# Minibinder design against dynein light chain

The target is dynein light chain from Mucochytrium quahogii.

Target sequence: MKENTSKGVNKKQQNENSLADKAVVHCQGADQAVLDFVIAASGKALTLFIKGEFQRYHEVAQEITQACVEKFGGAWHTIVGKSYGSFVSHEDKNLVYISIGQVLVLTYKHG

Starting binder sequence: MKKERRKKALRRMEAIMILLGVDFDESEFDDFPEDEKELLKKMYSLYKKLKKSEDDFDEKELEEFEELLDEYIDQYIYDLQ

Structure prediction before any mutation:
Amino acid sequence: MKENTSKGVNKKQQNENSLADKAVVHCQGADQAVLDFVIAASGKALTLFIKGEFQRYHEVAQEITQACVEKFGGAWHTIVGKSYGSFVSHEDKNLVYISIGQVLVLTYKHG
Amino acid sequence: MKKERRKKALRRMEAIMILLGVDFDESEFDDFPEDEKELLKKMYSLYKKLKKSEDDFDEKELEEFEELLDEYIDQYIYDLQ
Repeated sequence: MKENTSKGVNKKQQNENSLADKAVVHCQGADQAVLDFVIAASGKALTLFIKGEFQRYHEVAQEITQACVEKFGGAWHTIVGKSYGSFVSHEDKNLVYISIGQVLVLTYKHG
Repeated sequence: MKKERRKKALRRMEAIMILLGVDFDESEFDDFPEDEKELLKKMYSLYKKLKKSEDDFDEKELEEFEELLDEYIDQYIYDLQ
């Protein structure tokens, strides 16, 4: 028996941001540490969006990218919007594609 | 300034709707907890009034709407522990 309730399933305490709790993962392109960080950063950046600190999706994208550069180093890129097609080249285990509500966030390392 | 403030507040509500993943119809709030549902319904009522208004919007209603937007975010989007 590998799992217990006190360890594995405390989702509300793992995310300090309710938008991060709503994230839906659309691909298996990242290590868990990368995925968790981008989910948290996306929730925080989108909170600034609904507070009116950001008024354009590209500001949200910039915030997420800056967070990833600070945390992981390297060149990161982010696309945020309600509807778009995409296909990108990326470094192995450094592609995050999630949605929060109707907003799609694609974040990846390349270069 | 007054027109931009209204537009900004409306965009904030629309962003909340988008991030909650709902088409804002009062019936879509029925699955929310009662306290959150009451707040969302008040916000949506003011949103509709303010959206229909152009230059003649009620500034007191805009102030109330902005306060409700802040309250919603503080209570339900930031989990302030």

All structures and outcomes here come from a prediction model rather than measurement, and real binding may differ.

## 1. L19M

Leu19, in the binder's first helix, lay against the target's Leu19, Leu46 and Val103. With methionine there, the design was a poorer predicted binder and was set aside. Met19 kept those contacts and also reached target Ile50, so the contacts do not explain the decline. A flexible, unbranched chain may suit this hydrophobic patch less well.

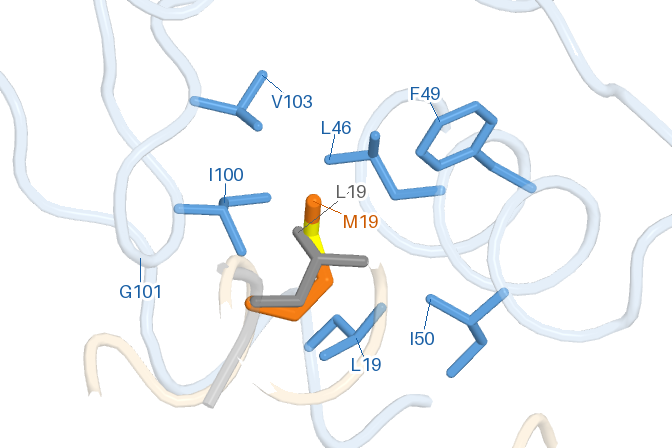
L19M near target Leu19, Leu46, Ile50 and Val103, with the old side chain gray, the new one orange and target residues blue. Only one of the repeated predictions is pictured each time, with dashes for its possible hydrogen bonds; only those that persist from model to model count as bonds in the text.

## 2. I77N

Ile77, in the binder's third helix, rested on target Leu19, Thr47 and Ile50. The substitution was predicted to weaken binding and was dropped. Asn77 only grazed target Asn17 and Ser18, suggesting that a small polar amide could not replace the nonpolar cover isoleucine had provided.

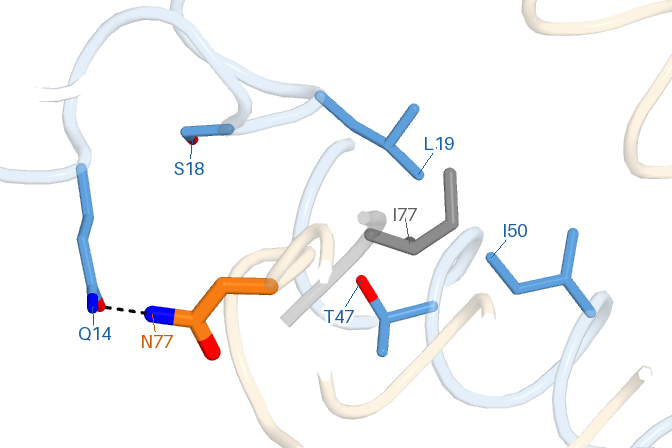
I77N beside target Ser18, Leu19, Thr47 and Ile50.

## 3. I73T

One helical turn earlier, binder Ile73 contacted target Ile50 and Lys51. Threonine was predicted to be tolerated, without an advantage, so the parent sequence stayed. Thr73 touched the same residues, probably because it retains isoleucine's branched shape and a methyl group.

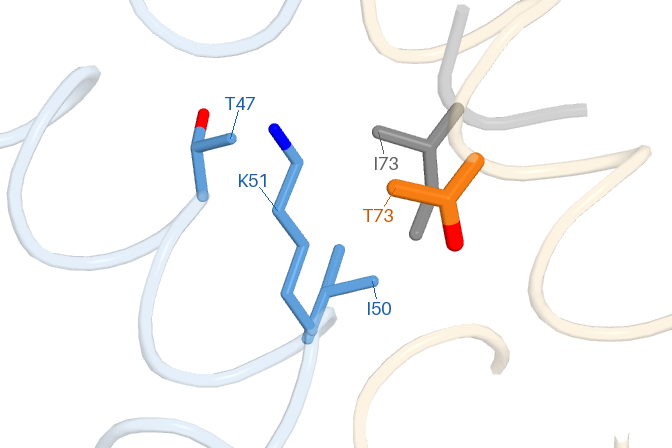
I73T with target Thr47, Ile50 and Lys51.

## 4. D79L

Asp79, in the binder's tail, made only glancing contact with target Glu16. Predicted binding was essentially unchanged, and the substitution was not kept. Leu79 formed a main-chain hydrogen bond with Glu16 and lay against target Asn17 and Ser18, but leucine may have little to gain on such a polar stretch.

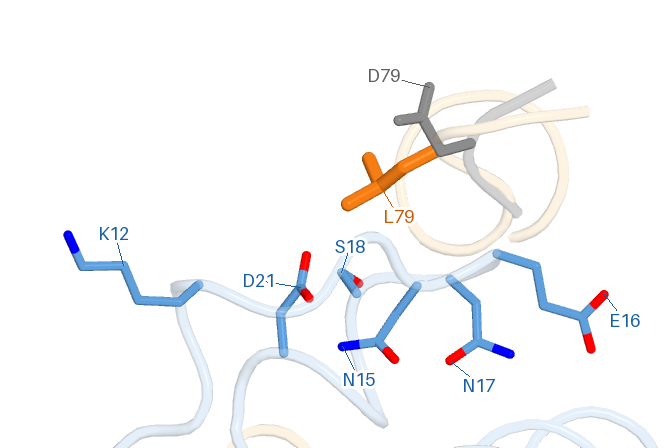
D79L alongside target Glu16, Asn17 and Ser18.

## 5. L20M

Leu20, in the binder's first helix, brushed target Lys22. By the model, the variant was about as likely to bind as the parent sequence, which was retained. Met20 settled more fully against Lys22, and binder Tyr78 gained hydrogen bonds to target Ser18 and Asp21, with no net benefit.

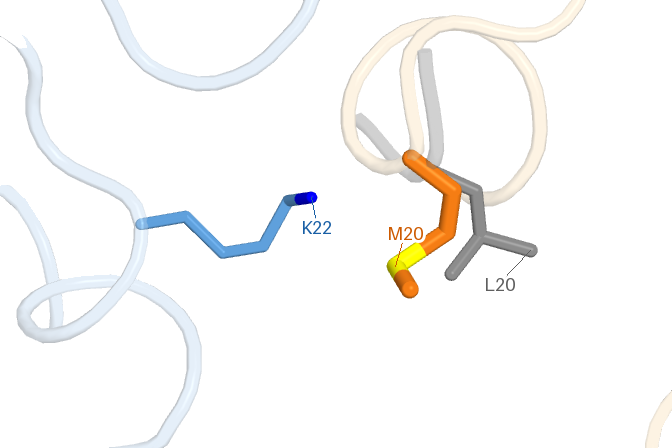
L20M next to target Lys22.

## 6. I16K

Binder Ile16, also in the first helix, sat against target Ile50. Lysine was predicted to be severely damaging and was rejected. The model could no longer place the binder reliably, plausibly because a charged group had been forced into a contact between hydrophobic side chains.

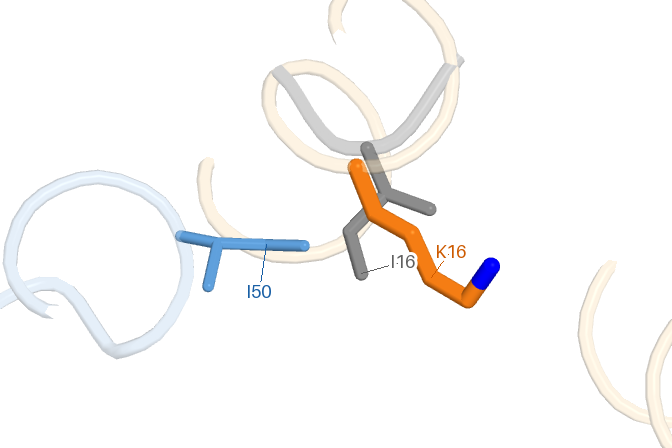
I16K facing target Ile50.

## 7. L19I

This substitution rearranged the branching of binder Leu19, which contacted target Leu19, Leu46 and Val103. It made little difference to predicted binding, and leucine stayed. Ile19 kept the contacts with both leucines and exchanged Val103 for Ile50. The patch appeared to accept either branched aliphatic side chain.

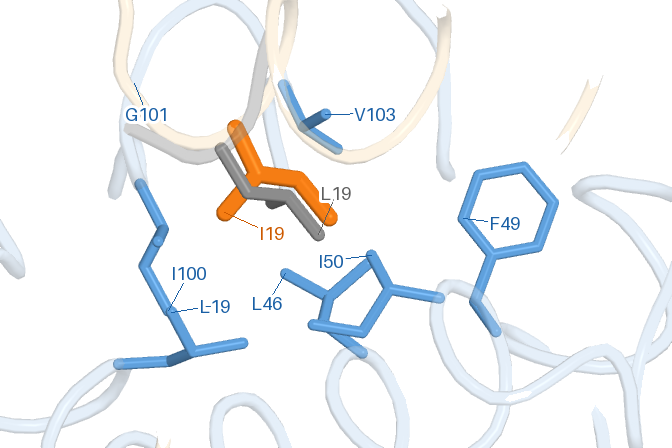
L19I among target Leu19, Leu46, Ile50 and Val103.

## 8. L19E

Here glutamate replaced the same binder leucine, against target Leu19, Leu46 and Val103. The variant was far less likely to bind, by the model, and was discarded. No dependable binding arrangement emerged. Burying a carboxylate among nonpolar residues would strip away its water without supplying a compensating partner, a likely cause.

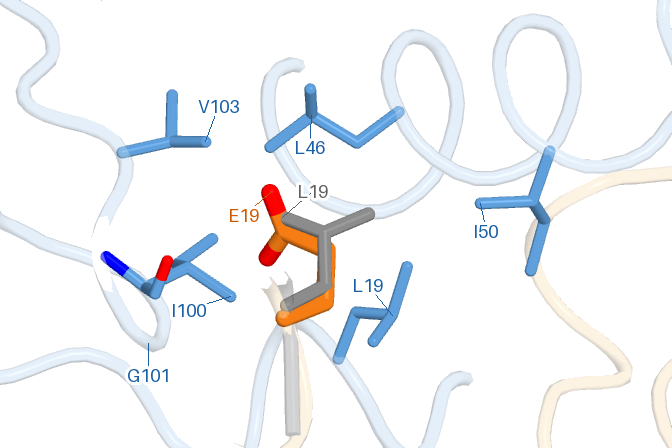
L19E overlaid on the parent's pose, near target Leu19, Leu46, Ile50 and Val103.

## 9. L20K/V22T/Y76L

Binder Leu20 and the nearby loop residue Val22 lightly touched target Lys22 and Gln102, respectively, while the backbone of Tyr76, in the third helix, hydrogen-bonded to target Ser18. The combination was predicted to destabilize the complex greatly and was not kept. The binder's placement became uncertain. Repulsion between the new Lys20 and target Lys22 may have contributed, but no substitution could be blamed individually.

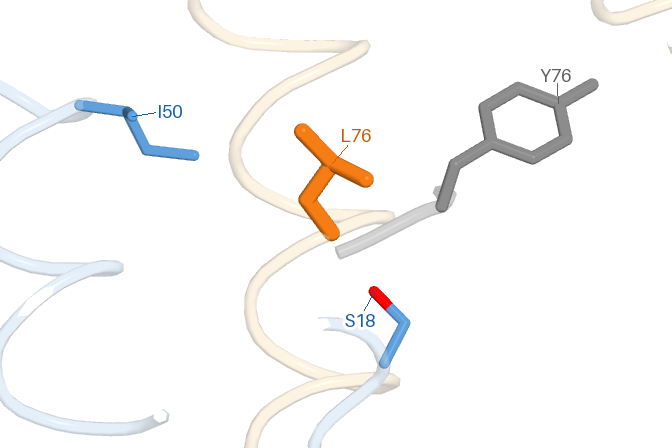
Y76L overlaid on the parent's pose, with target Ser18 and Ile50.

## 10. Y78E

Tyr78, just past the binder's third helix, skimmed target Glu16, Asn17 and Thr47. Glutamate was predicted to strengthen binding, and this variant became the parent sequence. Glu78 rested against Thr47 and formed a salt bridge with target Lys51. The gain probably came from replacing a loosely engaged ring with a charge that had a complementary partner.

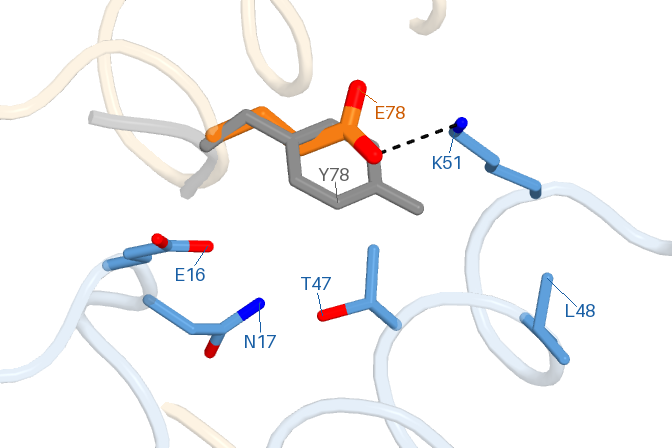
Y78E with target Glu16, Asn17, Thr47 and Lys51.

## 11. L19Y/E78K/L80S

Binder Leu19 occupied the patch of target Leu19, Leu46 and Val103, Glu78 contacted target Thr47 and Lys51, and Leu80, in the tail, grazed target Glu16. The variant was a much poorer predicted binder and was abandoned. Its position on the target could not be settled. Tyrosine may have crowded the patch, and Lys78 would put a like charge near Lys51, though these effects were not separated.

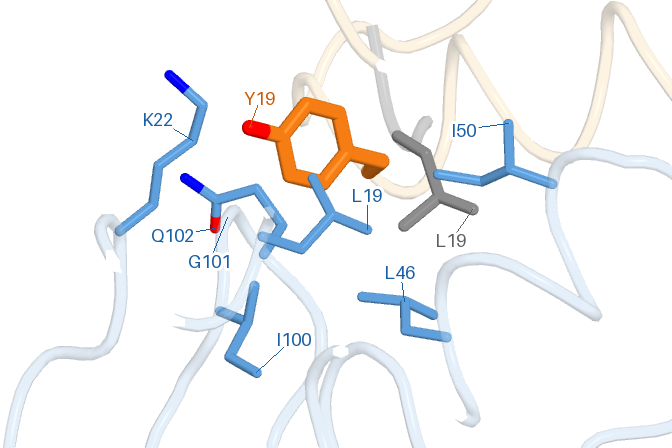
L19Y near target Leu19, Leu46, Ile50 and Gly101.

## 12. L20F

Binder Leu20 still had only marginal contact with target Lys22. The model predicted weaker binding with phenylalanine, so leucine remained. Phe20 lay against target Leu19 and Lys22, while binder Ile18 lost its packing against target Gln102. Since methionine had been tolerated here, the rigid ring may have disturbed the fit of neighboring residues.

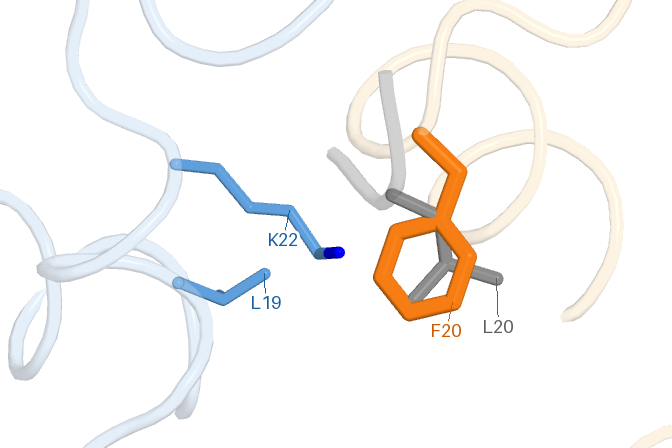
L20F beside target Leu19 and Lys22.

## 13. L69F

Leu69, in the binder's third helix, had no consistent contact with the target. Phenylalanine was predicted to stabilize the complex and was carried forward. Phe69 reached target Ile50 and Lys51, and the binder shifted. Its Ala15 met Ile50 and its Arg11 hydrogen-bonded to the backbone of target Phe49 and Phe54, while its Lys8 and Arg12 left target Gly52, and Arg12 lost its hydrogen bond to Ile50. The larger ring likely bridged a gap that leucine could not, although the new seating may also have mattered.

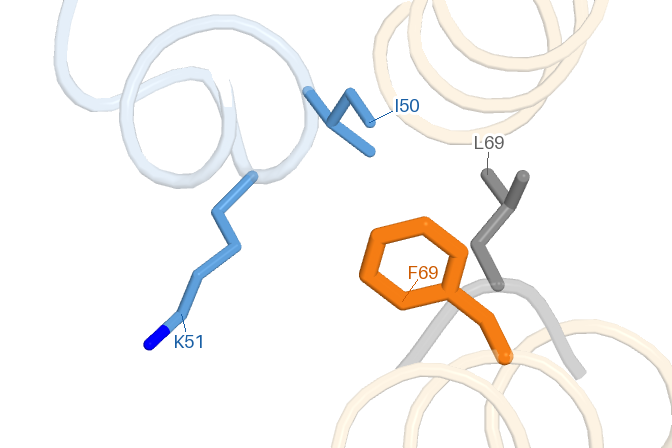
L69F with target Ile50 and Lys51.

## 14. Y76W/E78D/L80Q

The backbone of binder Tyr76 hydrogen-bonded to target Ser18, Glu78 engaged target Thr47 and Lys51, and Leu80 had no persistent contact. Together the substitutions were predicted to weaken binding sharply, and none was kept. Trp76 spread over target Ser18, Leu19, Thr47 and Ile50, and Gln80 touched target Lys44. However, Asp78 lost the salt bridge, and binder Ile77 came away from Ser18, Leu19 and Thr47. Tryptophan may have displaced its neighbor, and aspartate may have been too short to reach Lys51.

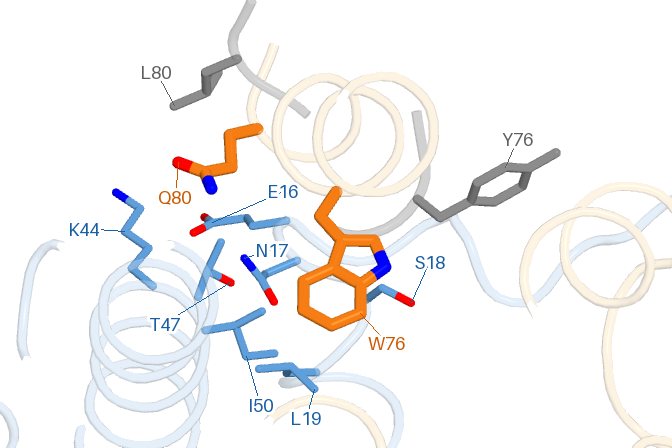
Y76W/L80Q with the old binder overlaid on the new pose, near target Ser18, Leu19, Lys44, Thr47 and Ile50.

## 15. R11D/F69R/Y76L

Arg11, in the binder's first helix, hydrogen-bonded to the backbone of target Phe49 and Phe54. Binder Phe69 covered target Ile50 and Lys51, and Tyr76 bonded through its backbone to target Ser18. This set was predicted to be highly damaging and was rejected. The model found no trustworthy docking. Aspartate cannot donate arginine's hydrogen bonds, and Arg69 would bring positive charge toward Lys51, but each substitution's share remained unknown.

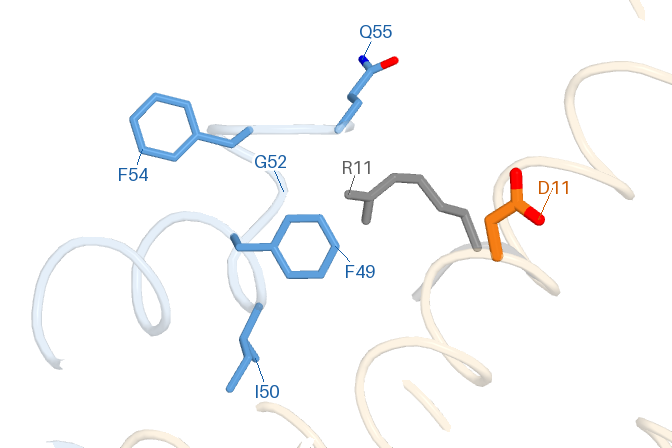
R11D near target Phe49, Gly52, Phe54 and Gln55.

## 16. I18L/L20I/D79A

Ile18, in the binder's first helix, touched target Lys82 and shared a main-chain hydrogen bond with target Gln102. Binder Leu20 now rested on target Lys22, and Asp79 brushed target Glu16 and Asn17. By the model, the variant was much less likely to bind, and the parent sequence stood. Leu18 preserved its predecessor's contacts, but Ile20 and Ala79 made no lasting ones. Binder Arg11 lost its hydrogen bonds to target Phe49 and Phe54, and Ala15 left target Ile50. These conservative-looking changes may jointly have reseated the first helix.

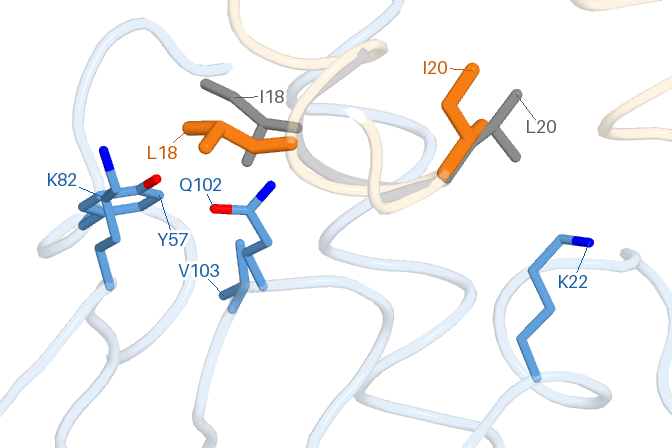
I18L/L20I with target Lys22, Lys82, Gln102 and Val103.

## 17. I77M/D79P/L80N

Binder Ile77 lay against target Leu19 and Thr47 and shared a main-chain hydrogen bond with target Ser18. Asp79 grazed target Glu16 and Asn17, and Leu80 had no steady partner. The variant was a better predicted binder and became the parent sequence. Met77 kept the side-chain contacts, and its backbone bonded to Asn17. Pro79 only skimmed Glu16, and Asn80 remained free. Binder Tyr76 now paired backbone to backbone with Ser18, which also gained a hydrogen bond from Glu36 in the binder's second helix. Proline may have steadied the tail while methionine preserved nonpolar cover, but the benefit could be assigned only to the set.

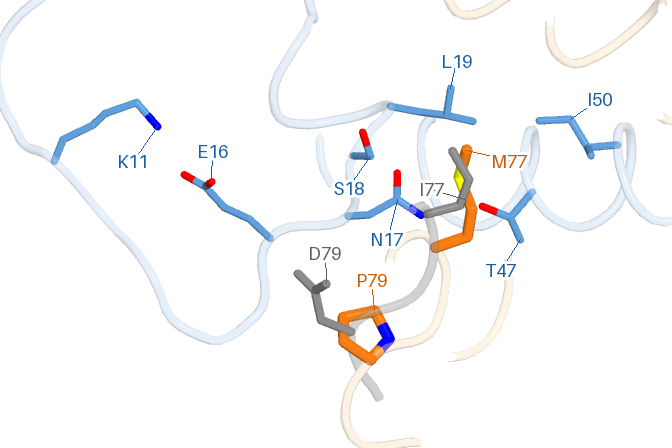
I77M/D79P near target Glu16, Asn17, Ser18, Leu19 and Thr47.

## 18. E4K/D23N/K51E

Binder Glu4 in the first helix, Asp23 in the following loop and Lys51 in the second helix all lacked regular target contacts. The substitutions were predicted to be neutral and were not adopted. The new residues also stayed clear of the target, which probably explains why their altered charges mattered so little.

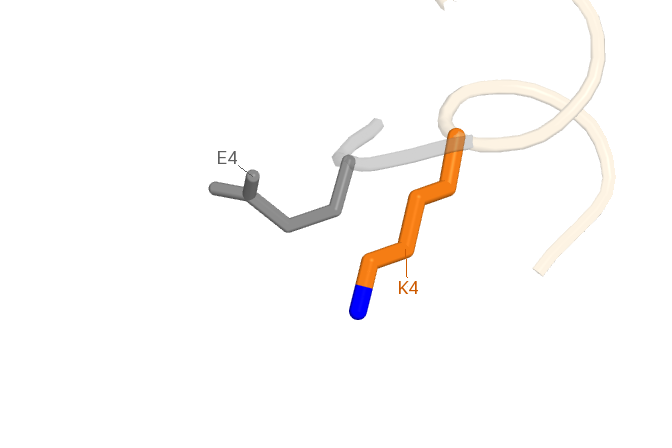
E4K, with no target residue close enough to be drawn.

## The final design and what the target favors

The best design was the variant from section 17, carrying L69F/I77M/Y78E/D79P/L80N. It was a far better predicted binder than the starting design, with a confidently modelled interface.

Final binder sequence: MKKERRKKALRRMEAIMILLGVDFDESEFDDFPEDEKELLKKMYSLYKKLKKSEDDFDEKELEEFEELFDEYIDQYMEPNQ

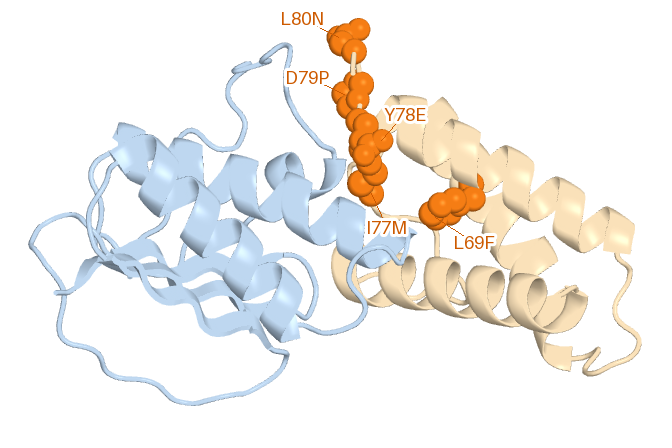
The final complex, with the target pale blue, the binder pale orange and side chains that differ from the start as orange spheres.

The predictions favored nonpolar cover over target Leu19, Leu46, Thr47, Ile50 and Val103. On the binder, that meant isoleucine at 16 and a branched aliphatic residue, leucine or isoleucine, at 19. Position 69 benefited from phenylalanine reaching Ile50 and Lys51, and position 77 suited isoleucine or, alongside the tail substitutions, methionine. Glutamate at 78 supplied a partner for target Lys51.

Hydrogen bonds surrounded this core. Binder Arg11 and Arg12 engaged the backbone of target Phe49, Phe54 and Lys51, the backbone at binder positions 18 and 19 paired with target Gln102 and Gly101, and binder Glu36, Tyr76 and Met77 held target Ser18 and Asn17. There was latitude for methionine at binder position 20, threonine at 73 and charge changes away from the interface.

The predictions argued most strongly against lysine at binder position 16 and glutamate at 19, and also against methionine at 19, phenylalanine at 20 and asparagine at 77. Replacing Arg11, Ile18 or Tyr76, or shortening or reversing the charge of Glu78, was tested only in combinations that fared badly, so those warnings are less certain. Overall, the model favored keeping the hydrophobic contacts free of charge and pairing charges at their edge.